# Fitting a minibinder to archaeal RNA polymerase subunit H

A tyrosine on one helix of the target offers a binder both an aromatic ring to lean on and a hydroxyl for hydrogen bonding. The target is archaeal DNA-directed RNA polymerase subunit H, and the site also includes nonpolar side chains and strands bearing arginines and lysines.

Target sequence: MMGHQWVPKHRLMKEDEVLALLAKYGIRKNQLPKMLDGDPMAMLVGAKPGDVIEITRVRETSGENKYYRVVVRSLME

Starting minibinder, 92 residues: PESPEEIYRKLKEILEELDEEDRIILREEFKEAKEEAESEEDYIQTGRVLLMFFVDNSDVDMDPEDIKGMSEEDIRELIEFVLDYLDYLLSQ

Co-folded model of the target and the binder:
Amino acid sequence: MMGHQWVPKHRLMKEDEVLALLAKYGIRKNQLPKMLDGDPMAMLVGAKPGDVIEITRVRETSGENKYYRVVVRSLME
Amino acid sequence: PESPEEIYRKLKEILEELDEEDRIILREEFKEAKEEAESEEDYIQTGRVLLMFFVDNSDVDMDPEDIKGMSEEDIRELIEFVLDYLDYLLSQ
Repeated sequence: MMGHQWVPKHRLMKEDEVLALLAKYGIRKNQLPKMLDGDPMAMLVGAKPGDVIEITRVRETSGENKYYRVVVRSLME
Repeated sequence: PESPEEIYRKLKEILEELDEEDRIILREEFKEAKEEAESEEDYIQTGRVLLMFFVDNSDVDMDPEDIKGMSEEDIRELIEFVLDYLDYLLSQ
């Protein structure tokens, strides 16, 4: 739910950052976990299909944890 | 690349060091990946990437490349182990 202090931060990644991410892990964009373009956080950051979102979770014991999702088109229904 | 036994041992160590909240979050990540997957193959490749991120975010000396290089069958088994062990830990 948006507005909670536990909601991780979402940031729209720049294309050069996406290329560096994919090269770092040796993966393709379509191997990333998915997020629908209708997701409130995707909409908030202005993401569109094909964009990659960096998700940062801050933990008391481990500091910042970073995860990544590729935005995909929602069902047209 | 590390032996399968070393991979399992290190993952078990990471899971045991997580607090309850982080264990629930990790289990939810796999649940969401399964719900969004177009096929079992898609789920397995997404799960491989989730494991790579999880390992890279941990303090345990484990290289995400060891996960990346595993076969689809080995990744399937590793995902099952992780989810089963999380369930065990959360049930205590």

Every structure and binding effect described here is computed, and none is measured.

Binder helix 3 lies across that tyrosine, target Y25, and reaches target P33, while helix 2 faces target R57, R59 and R69. Each round alters the best design so far, called the parent. Residues belong to the binder unless marked as the target's.

## Helix 3 and its neighbours

Is V49H favourable or unfavourable for binding? It is predicted to be strongly unfavourable, so the parent stays. V49 rests against target I27 and Q31, whereas the histidine variant cannot be placed reliably on the target. The ring may be too bulky for this spot.

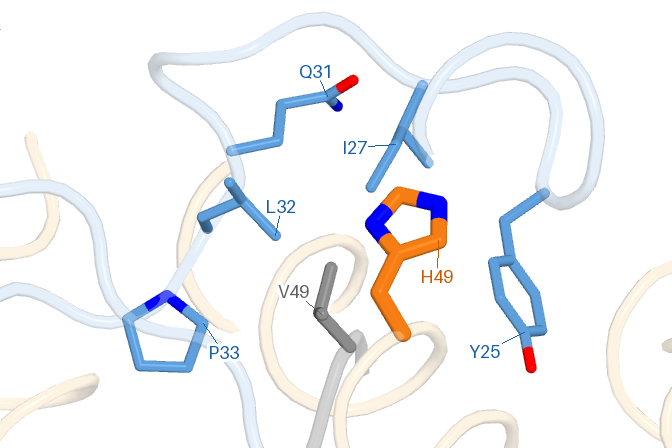
V49H beside target I27, Q31 and L32, with the old side chain gray, the new one orange and target residues blue. Each close-up shows one of several predicted models, with close polar atoms joined by dashes; the description keeps to bonds found in a majority of the models.

Does the E29R+Q45T+T46R variant hold onto the target as well as the parent? No, its predicted hold is far weaker, and it is dropped. In the parent, E29 forms a salt bridge with target R69, Q45 grazes target Q31, and T46 sits on target P33. The variant has no dependable docked structure. Adding arginines opposite a positive surface plausibly causes repulsion, though no single change can be blamed.

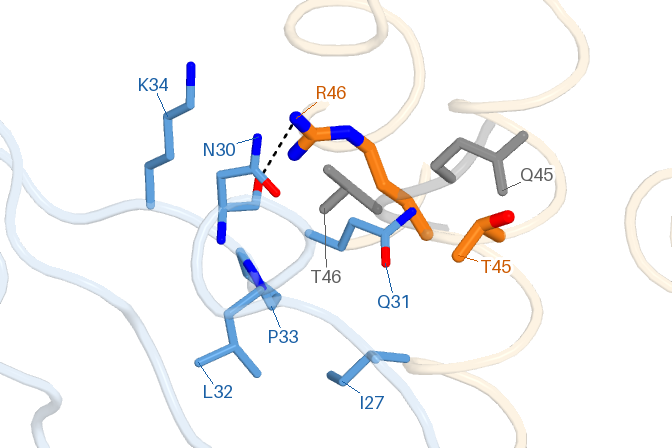
T46R and Q45T near target Q31, P33 and K34.

Is D22S+Q45Y+K68M predicted to improve on the parent? No, it is a large step backward and is discarded. It removes the acid that pairs with target R59, enlarges the residue beside target Q31, and replaces the lysine lying against target G26. No trustworthy arrangement emerges to show which matters most.

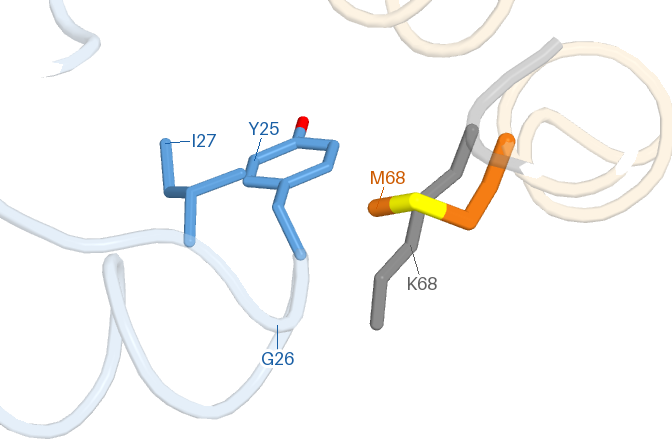
K68M near target Y25, G26 and I27.

## Helix 2 opposite target K34 and L36

Is E36M likely to strengthen binding? Yes, the predicted gain is large, and this variant becomes the parent. E36 hardly reaches target L36, but methionine settles against both target K34 and L36. A flexible nonpolar side chain probably suits the leucine and the hydrocarbon stem of the lysine better than a carboxylate does.

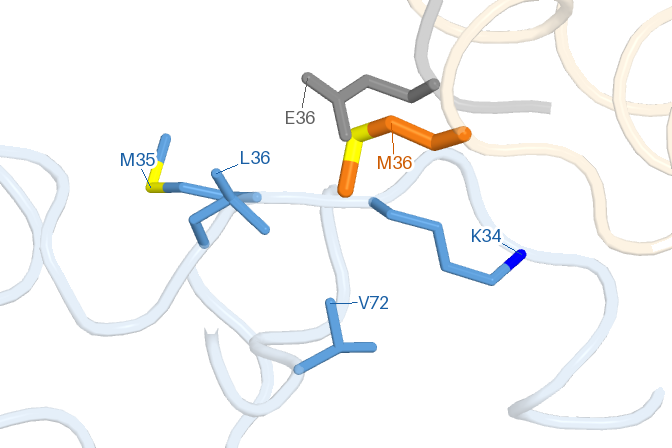
E36M beside target K34, M35, L36 and V72.

## The aromatic centre

If we introduce L11M+I25D+F53Q, should we expect a better binder? No, expect a decline, so the parent stands. Position 11 makes no lasting target contact either way, and D25 gains a salt bridge with target R57. F53, however, nestles among target Y25, L32, P33, Y67 and Y68. Glutamine keeps only the packing against target Y25 and adds a hydrogen bond to the backbone of target Y68. Losing the ring may outweigh the gains, even with F54 now meeting target Y67.

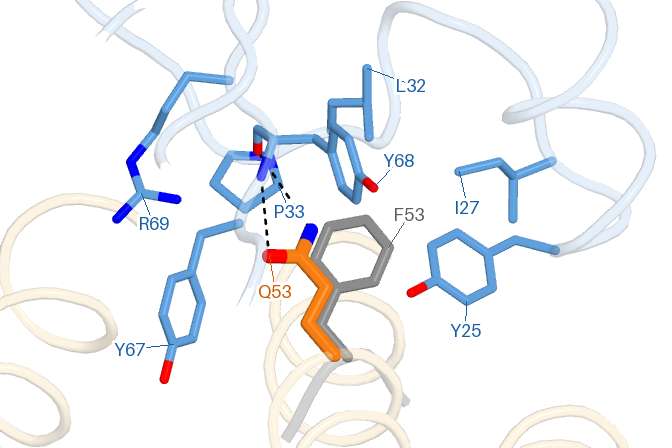
F53Q among target Y25, L32, P33, Y67 and Y68.

Should V49N+F53W+N57T be carried forward? No, it seems to undermine predicted binding severely. In the parent, V49 touches target I27, Q31 and L32, F53 fills the centre, and N57 lies against target N65 and Y67 while hydrogen bonding to the backbone of target K66. With all three altered, the binder finds no convincing placement. Crowding by tryptophan is one possible cause.

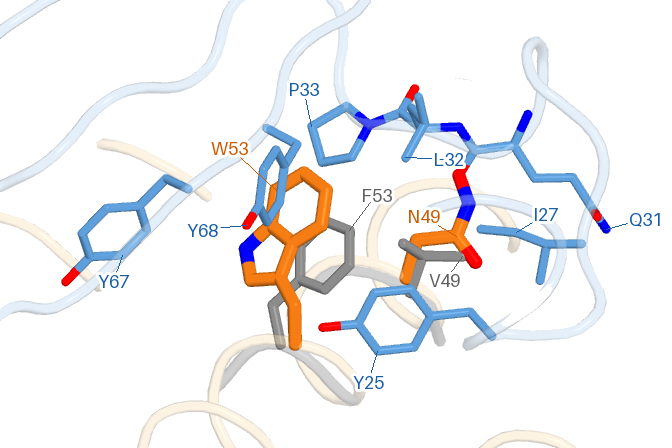
F53W and V49N near target I27, Q31, L32 and Y68.

## The flanking helices 2 and 4

Is I25D+P64I+K68R favourable or unfavourable? The prediction is favourable, and all three changes enter the parent. I25 only skims target R57, whereas D25 forms salt bridges with target R57 and R59. On helix 4, I64 reaches target Y25 where proline had no steady contact, and R68 stays against target G26.

Nearby, E21 pairs with target R59, D22 hydrogen bonds to target S62, and D19 trades target R59 for a hydrogen bond to target T61. M52 leaves target Y25. Charge pairing and new packing could both contribute.

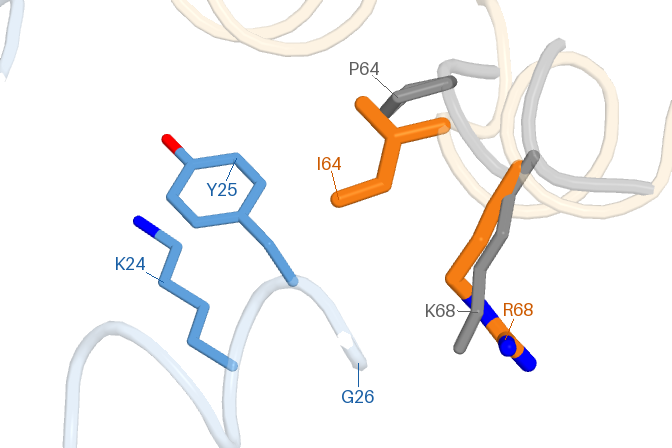
K68R and P64I beside target K24, Y25 and G26.

Does E32Y+I64L+R68L hold on as well as this parent? Yes, about as well in the prediction, and with no clear gain it is not adopted. Y32 lies against target R69 in place of a salt bridge, the leucines preserve the contacts with target Y25 and G26, and M52 returns to target Y25. These positions appear tolerant, unless gains and losses cancel.

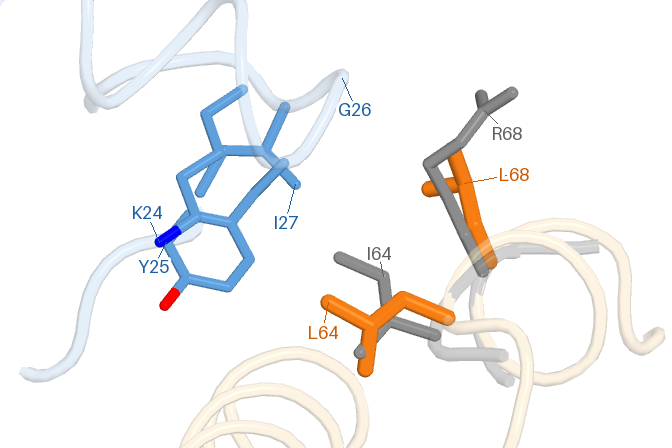
R68L and I64L near target Y25, G26 and I27.

## Across the target's strands and helices

Is D22W+E29A+F53Y predicted to be an improvement? No, it falls far behind and is set aside. W22 lies against target R57, N65 and Y67 but gives up the salt bridge to target R59 and the hydrogen bond to target S62. A29 loses the bridges to target R57 and R69, and E21 parts from target R59. Y53 gains a backbone hydrogen bond to target Y68 but loses target L32. Stripping acids from the arginines is a likely cost, though the tyrosine may share the blame.

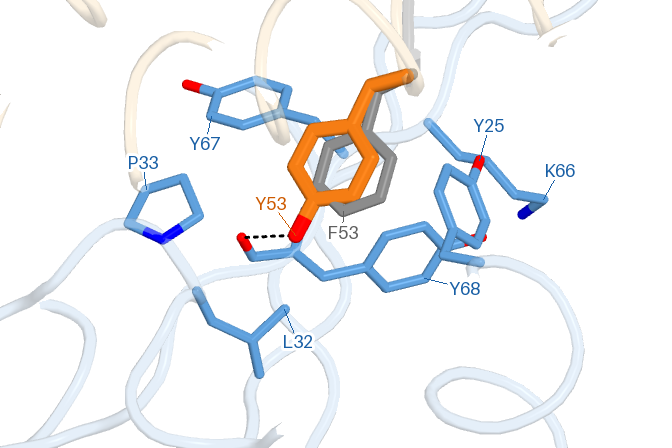
F53Y among target Y25, L32, P33, Y67 and Y68.

With D56R+N57Y, should we expect the binder to improve? No, expect a steep decline, which leaves the parent in place. D56 pairs with target K24 and hydrogen bonds to target Y25. Arginine still touches that ring but loses both polar interactions and brings positive charge close to the lysine. Y57 contacts target N65 and K66, exchanging the backbone hydrogen bond to target K66 for a bond to target Y68. Repulsion and the lost polar contacts plausibly explain the drop.

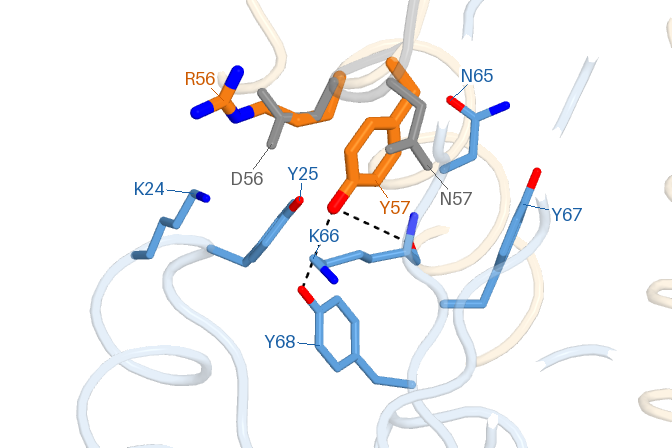
N57Y and D56R beside target K24, Y25, N65, K66 and Y68.

Does D22S+D25W+V49M belong in the next parent? No, it appears to weaken modelled binding. S22 hydrogen bonds to target R57 and W25 leans on target R57 and Y67, but the salt bridges of both aspartates disappear. E29 also loses target R57, although D19 regains target R59. M49 keeps target I27 while shifting from target Q31 and L32 to P33. Poorer charge matching may again be involved.

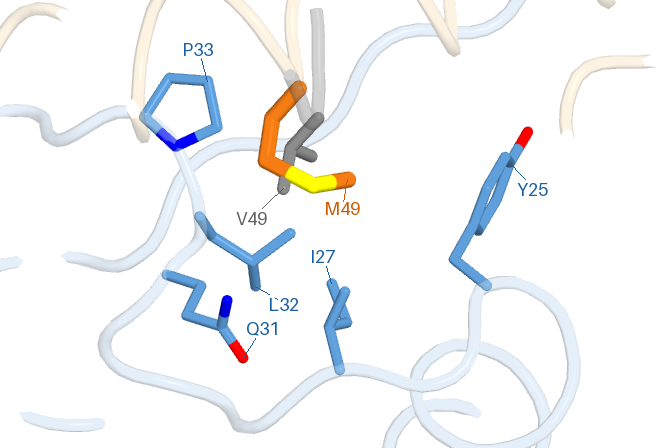
V49M near target I27, Q31, L32 and P33.

## Around target Q31, L32 and P33

Is T46N+L50I favourable or unfavourable? Neither, as it looks neutral in the prediction, and the parent is retained. Both positions still touch target P33, and N46 adds hydrogen bonds to the backbone of target Q31 and L32. M52 gains target Y25 and I27, while F53 slips off target P33. New hydrogen bonds need not bring a net gain, since polar groups must shed water to form them.

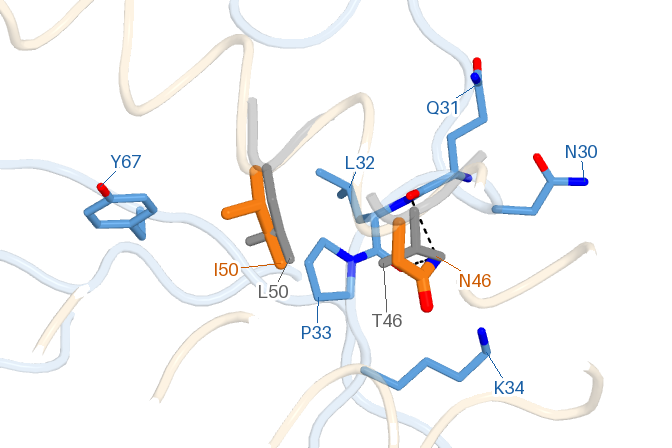
T46N and L50I beside target Q31, L32 and P33.

Does F53Q on its own hold the target as well as the parent does? No, it is predicted to hold less well and is rejected. Glutamine again touches target Y25 and bonds to the backbone of target Y68, giving up the ring's broad packing. The hydrogen bonds from D19 and D22 to target T61 and S62 also vanish. This isolated change suggests that a backbone bond cannot replace the phenyl ring.

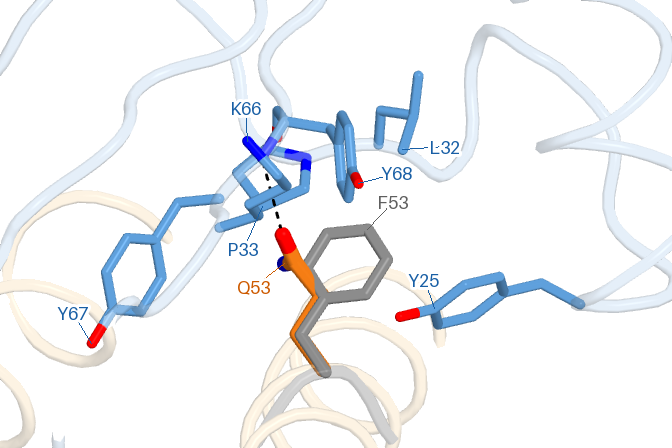
F53Q with target Y25, L32, P33, Y67 and Y68.

Is V49T+L50V+F53Y a predicted improvement? No, it is a step backward and is not kept. T49 hydrogen bonds to the backbone of target Q31 and touches target L32 and P33. The shorter V50 scarcely reaches target P33, and Y53 again trades target L32 for a backbone bond to target Y68. Looser central packing may be responsible, but this round cannot separate the changes.

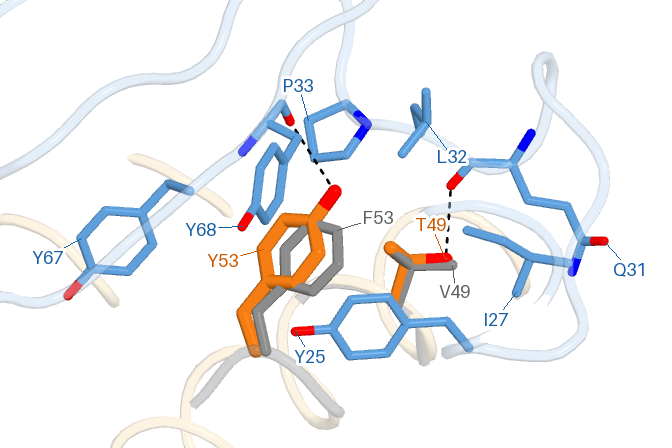
F53Y and V49T near target Q31, L32, P33 and Y68.

## The arginine patch and contacts beyond it

Is E29D+V49T likely to strengthen binding? Yes, a gain is predicted, and both changes join the parent. The shorter D29 keeps the salt bridges to target R57 and R69, although D25 loses its bridge to target R57. Threonine, similar in shape to valine, gives up target I27 but stays against target L32 and hydrogen bonds to the backbone of target Q31. M52 regains target Y25. A hydrogen bond without extra bulk may help, though neither change is tested alone.

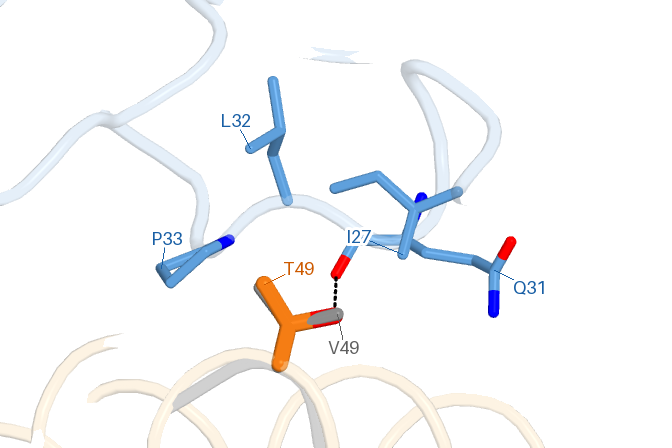
V49T beside target I27, Q31, L32 and P33.

If we introduce E21L+D29S+R68D, should we expect an improvement? No, expect a large decline, so the parent remains. Position 21 is marginal either way, brushing target W6 before and target R59 after. S29 loses the bridges to target R57 and R69, and D68 loses the arginine's hydrogen bond to the backbone of target Y25. D25 recovers its bridge to target R57, apparently without making up for those losses.

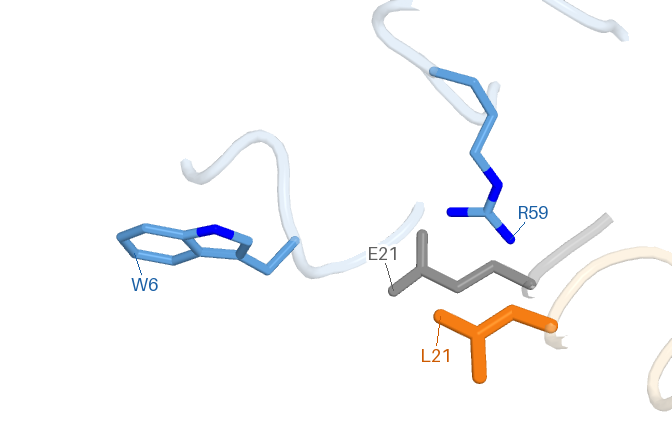
E21L near target W6 and R59.

## The whole interface

The best design carries I25D+E29D+E36M+V49T+P64I+K68R. It is predicted to bind far better than the starting design, and its interface is modelled with confidence.

Final sequence: PESPEEIYRKLKEILEELDEEDRIDLREDFKEAKEMAESEEDYIQTGRTLLMFFVDNSDVDMDIEDIRGMSEEDIRELIEFVLDYLDYLLSQ

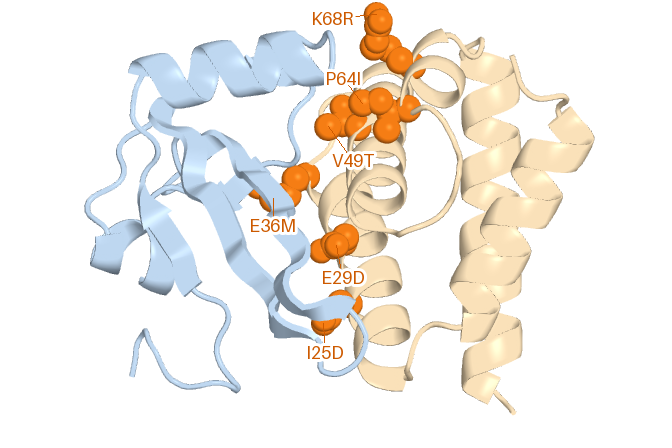
The final complex, with the target pale blue, the binder pale orange and side chains that differ from the start as orange spheres.

At the centre, the predictions favour phenylalanine at binder position 53, among target Y25, L32, P33, Y67 and Y68. They support it with leucine or isoleucine at 50 and a compact, branched residue at 49, where threonine can bond to the target backbone. Methionine at 36, against target K34 and L36, is the clearest single gain.

Around that core, the predictions favour acids facing the target's positive charges: D22, D25 and D29 toward the arginines, and D56 toward target K24. The best design also keeps N57 bonded to the backbone of target K66 and an aliphatic residue at 64 against target Y25. Position 32 appears more forgiving, as does 68 between arginine and leucine.

The predictions argue directly against histidine at 49 and glutamine at 53. Less certainly, because the changes come in groups, they also disfavour larger rings at 53, arginine at 29, 46 or 56, and removing the acids at 22 and 29.